User: The target is the bdelloid rotifer protein-lysine N-methyltransferase BYL167_LOCUS4322, or possibly one domain of it: MNIDDDDDGPPQLSAETLKALQEWQQEQENNKTNNVPGEDWQLSQFWYNNETATRLMNEVIAILPQNGKCACIACPTVWSLMRKEHPEMDNILFEYDTRFSTDSNSFIEYDYNDDDRIEQNYFSLKHTFDVLIIDPPFLSRECFEKVSRLVKFIGKTTPQCKHIICTGAIQEENIKDFFPGAYRVLFQPQHERNLMNPFACFVDYETKTLNTE

My starting nanobody, numbered sequentially, is: QVQLVESGGGLVQAGGSLRLSCAVSGRIDDTYAMGWFRQAPGKEREFVATIFWGMGAMLYADSVKGRFTISRDTAKNMVFLQMNSLKIEDTALYYCAVRKVTPYGGRIRPEGNDYWGQGTQVTVSS

In silico complex, binder last:
Amino acid sequence: MNIDDDDDGPPQLSAETLKALQEWQQEQENNKTNNVPGEDWQLSQFWYNNETATRLMNEVIAILPQNGKCACIACPTVWSLMRKEHPEMDNILFEYDTRFSTDSNSFIEYDYNDDDRIEQNYFSLKHTFDVLIIDPPFLSRECFEKVSRLVKFIGKTTPQCKHIICTGAIQEENIKDFFPGAYRVLFQPQHERNLMNPFACFVDYETKTLNTE
Amino acid sequence: QVQLVESGGGLVQAGGSLRLSCAVSGRIDDTYAMGWFRQAPGKEREFVATIFWGMGAMLYADSVKGRFTISRDTAKNMVFLQMNSLKIEDTALYYCAVRKVTPYGGRIRPEGNDYWGQGTQVTVSS
Repeated sequence: MNIDDDDDGPPQLSAETLKALQEWQQEQENNKTNNVPGEDWQLSQFWYNNETATRLMNEVIAILPQNGKCACIACPTVWSLMRKEHPEMDNILFEYDTRFSTDSNSFIEYDYNDDDRIEQNYFSLKHTFDVLIIDPPFLSRECFEKVSRLVKFIGKTTPQCKHIICTGAIQEENIKDFFPGAYRVLFQPQHERNLMNPFACFVDYETKTLNTE
Repeated sequence: QVQLVESGGGLVQAGGSLRLSCAVSGRIDDTYAMGWFRQAPGKEREFVATIFWGMGAMLYADSVKGRFTISRDTAKNMVFLQMNSLKIEDTALYYCAVRKVTPYGGRIRPEGNDYWGQGTQVTVSS
């Protein structure tokens, strides 16, 4: 009858989370339909598959101190899963797309183009976060640098803050420059969409789960 | 004021390979994406591949994934398309294009006008 209610199964995305992801994806496809045919450059967002989001969530659960704060920078898939599975966790999404602002205590609007206003915009969050999960846009080195400035402002001072950075493997030099001490782990993020860029995961602490099979 | 010149097209048998080149005149910086598109006779122009100029991230149409490889040489201001395992349906006029883009939260959006080359013909025979 309800064998699927067995607690032995792995976590799955909720219907609400799937709807949010589908709405996010549909917005990218709607931008496509407003263009002249043949001009779709497929500049779509990258979002993680369920296994990847689960692996990242499990690492955060393992490393977040009691009453600690976690921030998800531009990675709504992980944030959505953590909100569903661990609503007691203090986990905040930094994201531009306000469709994710259904819970104002867990969402903060973030535009990397406002880099010169970080202190004005985020003063109350200065040095408050214990763990940051970061998926920076890998358009340019400048984008990476701007994200690193936000992260430095809101994260607790080193070594109190732990960083999990998931980005294209070709970004390793930017990792060395902006997150000194970070190293590549065995875990490889995977996406739902047809993405040919290999991703890598970098951390600056001794991981609990990400440097094993 | 960006001009694009494609080269490297030609006649090739199915299963063969070709390498297309696109020379870009003008200044291209990290805010640009470059792409290959193709148009078969009587059909609309369709996306083939994109590469971001700054970080080199790559996107491919499903129909060419695993067979085509886009690459760039930033020092020479060139973009390339290596086409392997060619099929008859790959026959088309291939265009190089460049577009300015901007990050937009966690997204990347077009900004401004696109620039296109005149195309180079690829013909795949049985």

Where does it sit?

Advisor: Mostly on target loops, against hydrophobic Trp41, Leu43, Phe138 and Leu139, with acidic Glu39 and Asp97 nearby. All structures and binding outcomes here are computed, so experiments might disagree.

User: Binder Ala33 in CDR1 touches target Trp41, and Leu59 in CDR2 touches target Leu43. Is the A33T, L59Y variant predicted to bind more strongly?

Advisor: Yes, it appears to, and it becomes the baseline. Thr33 keeps Trp41. Tyr59 keeps Leu43, reaches target Met196 and hydrogen-bonds to Asn197. That reach may help, though the mutations aren't separated.

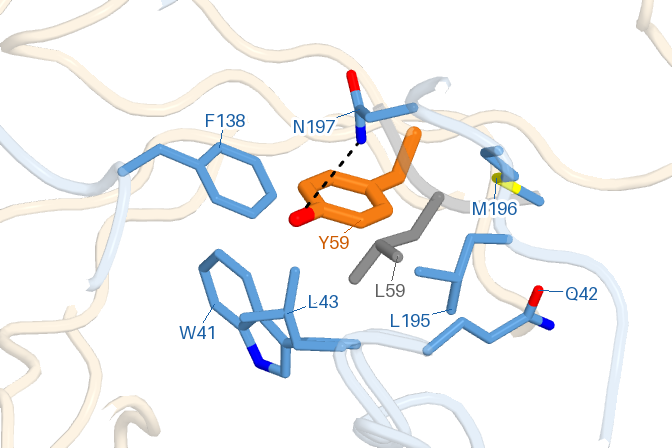
L59Y near target Leu43, Met196 and Asn197, with the old side chain gray, the new orange and target residues blue. Here and below, any dashes link polar atoms that lie close in one sampled model; a bond that most other predictions lack is treated as absent in the text.

User: Besides Tyr59's contacts, CDR3's Arg107 meets target Trp24, Gln45 and Trp47 and pairs with Glu95. Would ordering Y59L, R107I give me a better binder?

Advisor: No, a far worse one is predicted, with no reliable placement. The starting design accommodates Leu59, so suspicion falls on Ile107.

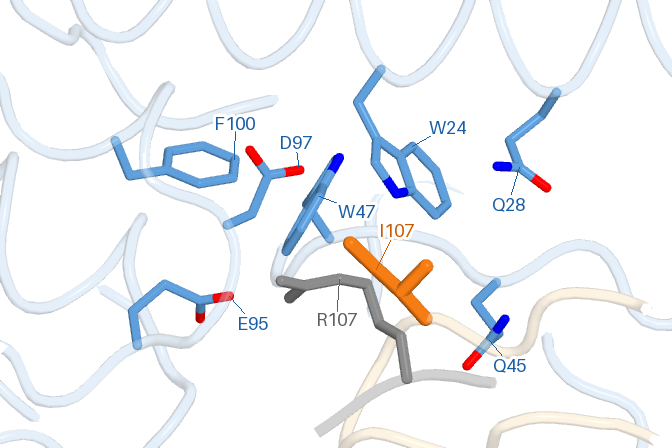
R107I overlaid on the earlier pose, near target Trp24, Trp47 and Glu95.

User: CDR3's Arg99 lies against target Trp41, and Tyr59 still reaches Asn197. Does Y59N, R99Y leave binding intact?

Advisor: No, predicted binding is severely impaired, and no convincing complex forms. Asparagine may cover target Leu43 poorly, or Tyr99 may fit badly.

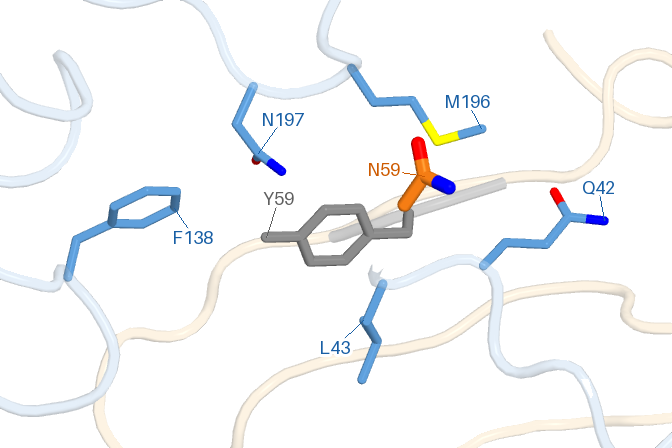
Y59N overlaid on the earlier pose, near target Leu43, Met196 and Asn197.

User: In CDR3, Tyr104 touches target Tyr96 and hydrogen-bonds to Trp24, Arg109 grazes Tyr96, and Asp114 hydrogen-bonds to Trp41 beside Glu39. What's the verdict on Y104I, R109M, D114A?

Advisor: Favorable: stronger predicted binding, and all three carry forward. Ile104 keeps Tyr96, Met109 meets target Asn31, and Ala114 makes little contact. Removing an acid beside Glu39 plausibly relieves repulsion, and binder Arg99 now contacts that glutamate.

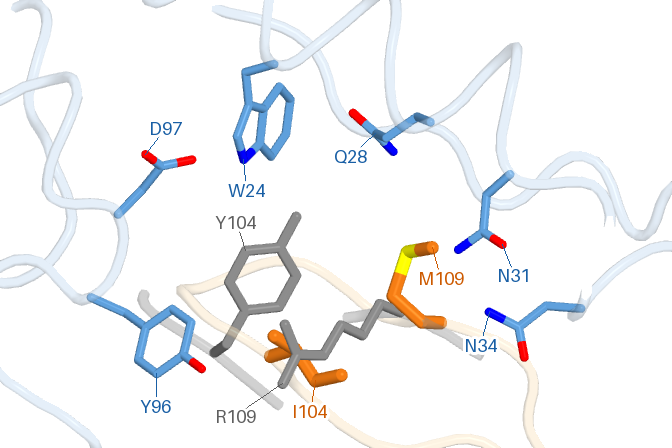
Y104I and R109M near target Trp24, Asn31 and Tyr96.

User: CDR1's Met34 brushes target Trp41, while CDR3's Pro103 rests on target Tyr112, Leu139 and Cys143. Is M34K, P103W predicted to bind more strongly?

Advisor: No, it appears weaker. Lys34 stays marginal, and Trp103 keeps Tyr112 but trades the others for target Ala74 and Pro137. Losing proline may alter the loop, or lysine may disturb a normally buried position.

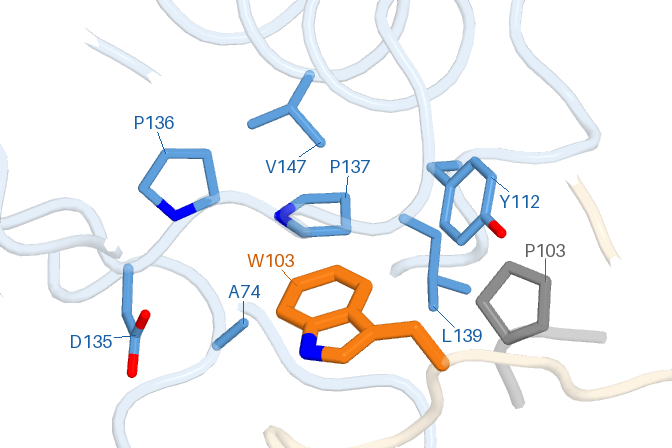
P103W near target Ala74, Tyr112 and Pro137.

User: Binder Arg99 touches target Trp41 and forms a salt bridge with Glu39; Ile104 touches target Tyr96. Would R99E, I104R be a better order?

Advisor: No, it is modelled as much worse, without a dependable pose. Glu99 would turn attraction to Glu39 into repulsion, although Arg104 could contribute.

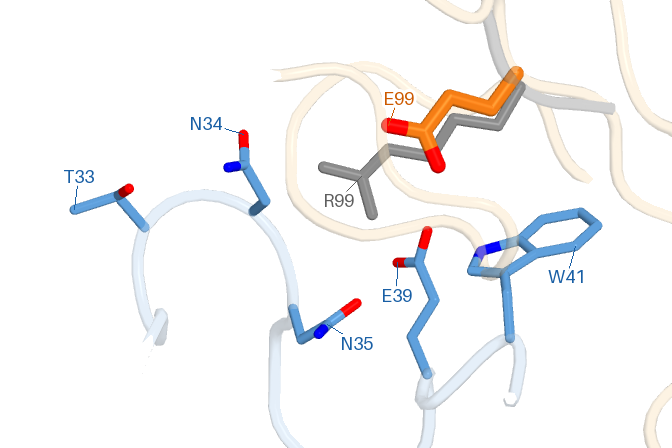
R99E overlaid on the earlier pose, near target Glu39 and Trp41.

User: Binder Tyr59 now touches target Leu43, and Arg107 meets target Trp24 and Gln28 while pairing with Glu27 and Asp97. Does Y59E, R107L leave binding intact?

Advisor: No, predicted binding drops sharply. The nanobody shifts: Glu59 pairs with target Arg193, and Leu107 finds Leu21, Leu43, Gln45 and Trp47. Binder Phe47 and Phe52 lose hydrophobic contacts, which probably outweighs those gains.

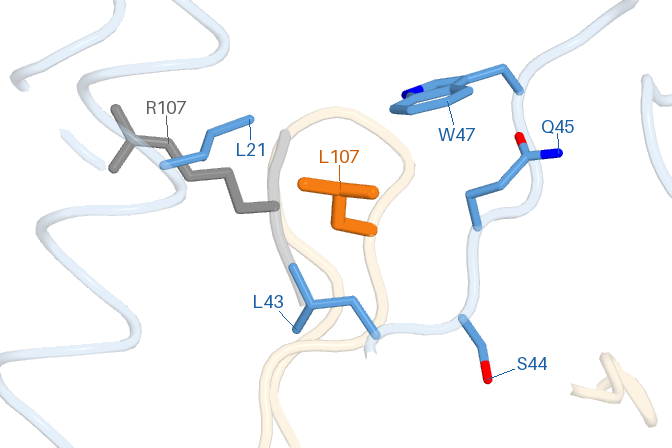
R107L near target Leu21, Gln45 and Trp47, with the old binder overlaid on the new pose.

User: Binder Tyr59 covers target Leu43, Pro103 rests on Tyr112, Leu139 and Cys143, and CDR3's Gly105 skims Glu95 and Tyr96. What's the verdict on Y59F, P103R, G105D?

Advisor: Unfavorable: far weaker predicted binding, with no trustworthy pose. Arg103 would bring charge to a hydrophobic patch and Asp105 an acid near Glu95, both plausible causes.

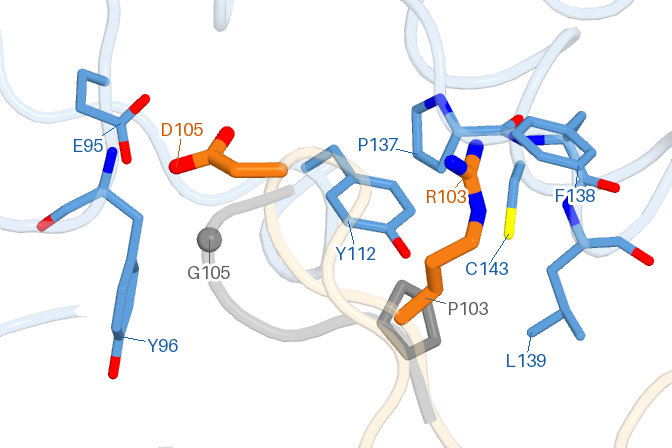
P103R and G105D overlaid on the earlier pose, near target Glu95, Tyr112 and Leu139.

User: CDR1's Asp30 touches target Ser140, Arg99 holds Glu39 and Trp41, and Ile104 meets Tyr96. Is D30L, R99Y, I104F predicted to bind more strongly?

Advisor: No, it appears far weaker and finds no clear position. Tyr99 cannot form the salt bridge, a possible cause, but the other mutations may matter too.

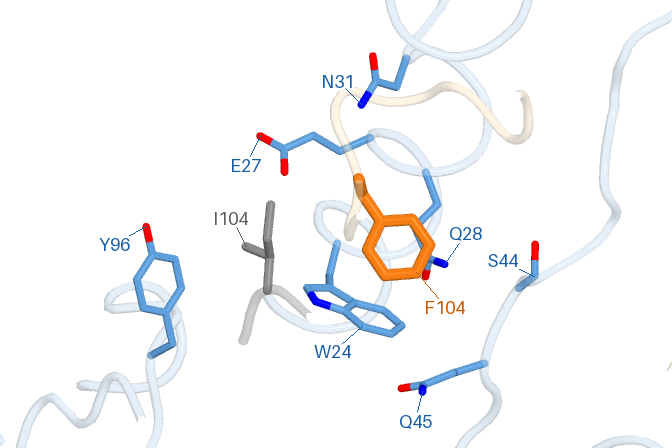
I104F overlaid on the earlier pose, near target Trp24, Gln28 and Tyr96.

User: Binder Gly105 only skims target Glu95 and Tyr96, whereas Arg107 pairs with Glu27 and Asp97. Would ordering G105A, R107Q give me a better binder?

Advisor: Yes, a better one is predicted, making this the baseline. Ala105 touches target Leu21 and Phe100, and its backbone hydrogen-bonds to Glu95. Gln107 lies against target Trp47 and hydrogen-bonds to Phe46's backbone. Together these apparently outweigh the lost salt bridges, which often contribute little when exposed to water.

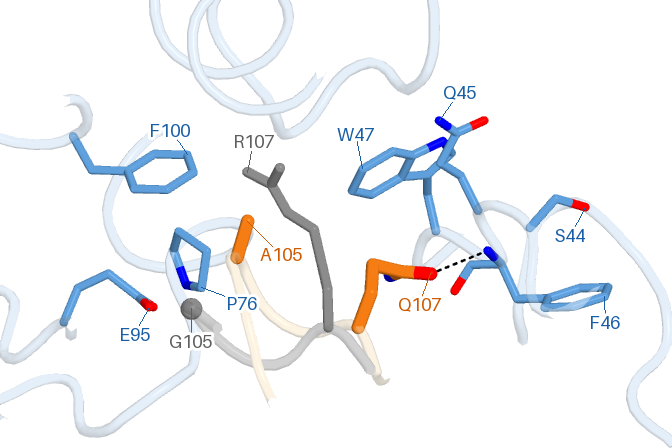
R107Q and G105A near target Phe46, Trp47, Glu95 and Phe100, with the old binder overlaid on the new pose.

User: CDR2's Ala57 touches target Phe138, Pro103 meets Tyr112 and Pro137, and Ala105 has those new contacts. Does A57L, P103I, A105N leave binding intact?

Advisor: No, it is expected to impair binding badly. Leu57 meets target Phe46, Asn197 and Phe199 instead, Ile103 loses Tyr112, and Asn105 keeps Phe100 but loses the Glu95 bond. Binder Phe52 and Ile108 also leave Phe138, suggesting the larger side chains disrupt the fit.

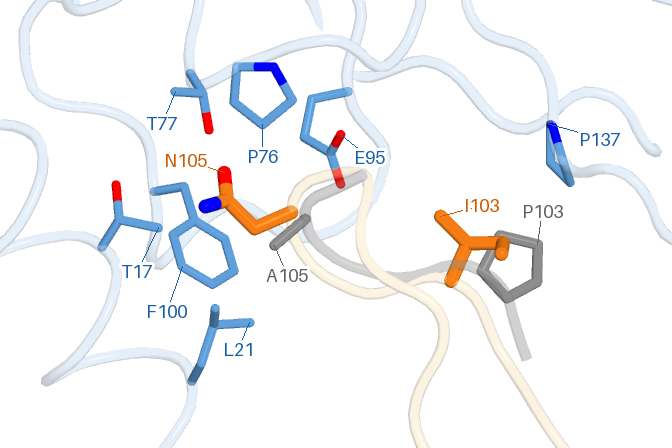
A105N and P103I near target Pro76, Phe100 and Pro137.

User: CDR2's Met55 spans target Phe138, Leu139, Ser140, Ile170 and Gln171, with a backbone hydrogen bond to Leu139. Ala105 sits against target Leu21 and Phe100. What's the verdict on M55Y, A105Y?

Advisor: Unfavorable: much weaker predicted binding. Tyr105 gains contacts, including a hydrogen bond to target Asp97, but Tyr55 loses Ser140 and the backbone bond. A rigid ring may fit there less well than flexible methionine.

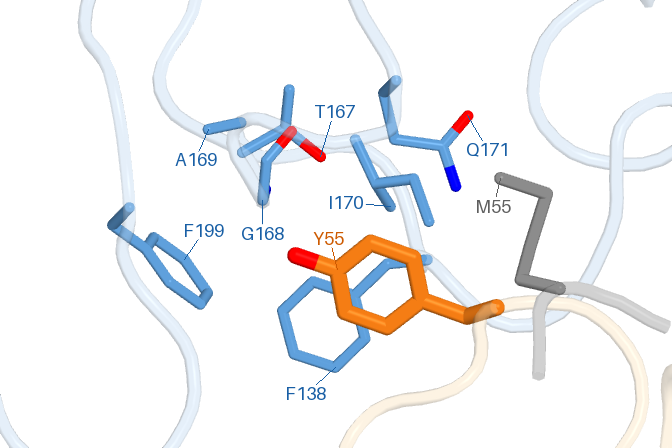
M55Y near target Phe138, Ile170 and Gln171.

User: Binder Met34 brushes target Trp41. In CDR3, Ile108 touches target Phe138, and Asn113 hydrogen-bonds to target Thr33 and Asn34. Is M34I, I108M, N113K predicted to bind more strongly?

Advisor: Yes, it appears stronger, and becomes the baseline. Ile34 remains marginal and Lys113 has no lasting partner, while Met108 spreads across target Pro137, Phe138 and Leu139. That wider hydrophobic coverage is the likeliest explanation.

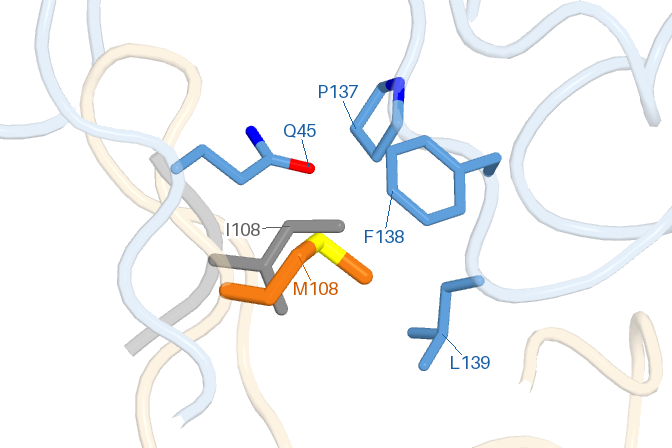
I108M near target Pro137, Phe138 and Leu139.

User: Met108 covers that stretch, and CDR3's Val98 grazes target Trp41. Would ordering V98I, M108N get me something better?

Advisor: No, the prediction is far worse. Ile98 still hardly touches, and Asn108 retains only Phe138. A short polar side chain probably suits this greasy surface poorly.

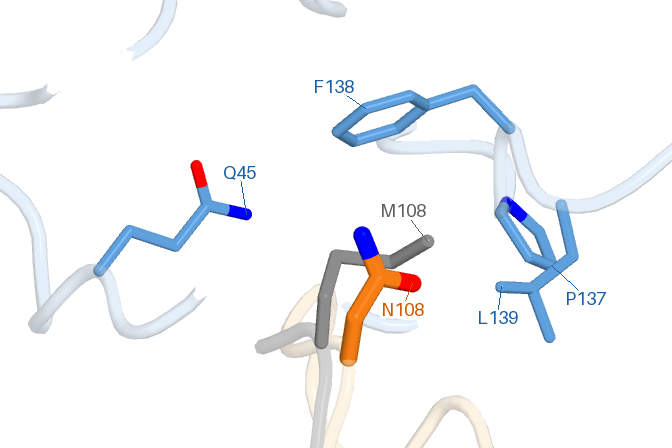
M108N near target Pro137, Phe138 and Leu139.

User: In CDR3, Gly106 lies close to target Gln45, Ala74 and Asp135, and Pro110 rests on target Trp41 and Leu43. Does G106D, P110E leave binding intact?

Advisor: No, modelled binding suffers greatly, and the placement is unreliable. Asp106 could repel Asp135, while Glu110 would put charge against hydrophobic residues.

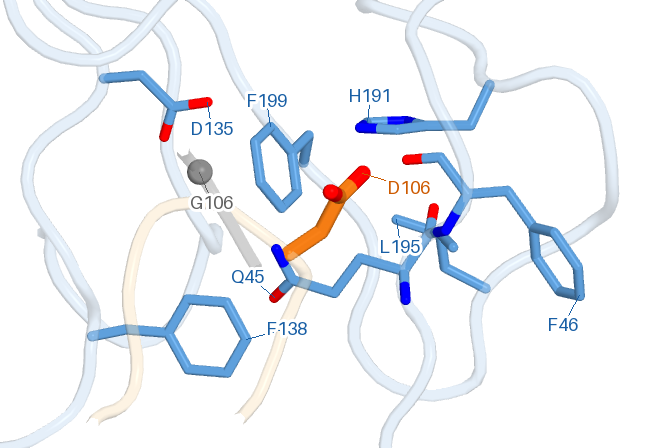
G106D overlaid on the earlier pose, near target Gln45, Phe46 and Asp135.

User: Binder Asp30 touches target Ser140, and Gly106 just skirts Ala74 and Asp135. What's the verdict on D30R, G106L?

Advisor: Unfavorable: far weaker predicted binding, without a credible pose. Position 106 may lack room or need glycine's flexibility, though the charge reversal at 30 clouds this.

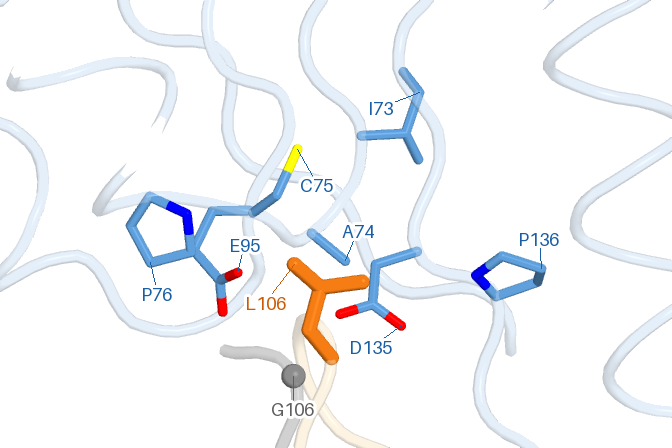
G106L overlaid on the earlier pose, near target Ala74, Glu95 and Asp135.

User: CDR1's Gly35 grazes target Trp41, Gly106 skirts Ala74 and Asp135, and Met108 covers Pro137 to Leu139. Is G35S, G106L, M108Y predicted to bind more strongly?

Advisor: No, it appears much weaker. Ser35 presses on Trp41, Leu106 on Ala74 and Asp135, and Tyr108 adds target Phe46 and hydrogen bonds to the backbone of Leu43 and Phe138. Binder Thr31, Thr33 and Phe37 each lose a contact, perhaps through crowding, but the contacts don't fully explain the drop.

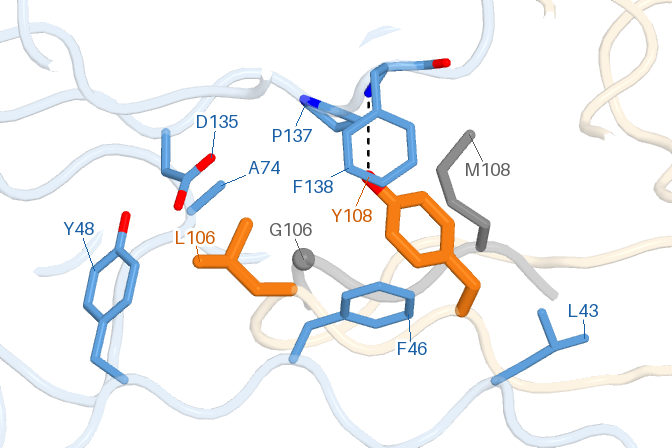
M108Y and G106L near target Phe46, Ala74, Asp135 and Phe138.

User: Which design is best overall?

Advisor: The baseline combining A33T, M34I, L59Y, Y104I, G105A, R107Q, I108M, R109M, N113K and D114A. It is predicted to bind far better than the start, with a confidently modelled interface: QVQLVESGGGLVQAGGSLRLSCAVSGRIDDTYTIGWFRQAPGKEREFVATIFWGMGAMYYADSVKGRFTISRDTAKNMVFLQMNSLKIEDTALYYCAVRKVTPIAGQMMPEGKAYWGQGTQVTVSS

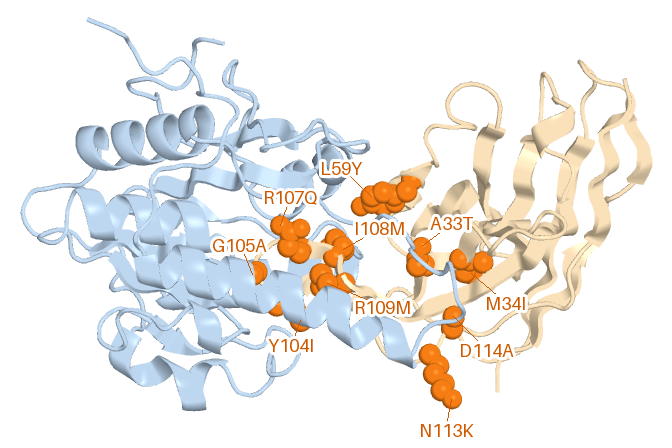
The final complex, with the target pale blue, the binder pale orange and changed side chains as orange spheres.

User: So what does this target want?

Advisor: The predictions favor covering two hydrophobic patches. Target Trp41 and Leu43 take binder Thr33, Phe37, Phe47, Tyr59 and Pro110. Target Pro137 to Leu139 takes Phe52, small Ala57, Pro103 and flexible methionines at 55 and 108.

Around these, they favor binder Arg99 facing target Glu39, small residues at 105 and 106, and polar Gln107 bonding to the target's backbone. They disfavor acids near target Glu39, Glu95 or Asp135, charge on the hydrophobic patches, replacing binder Pro103, and bulk that gains local contacts at the expense of others. Because the mutations come in groups, each positional preference remains an inference.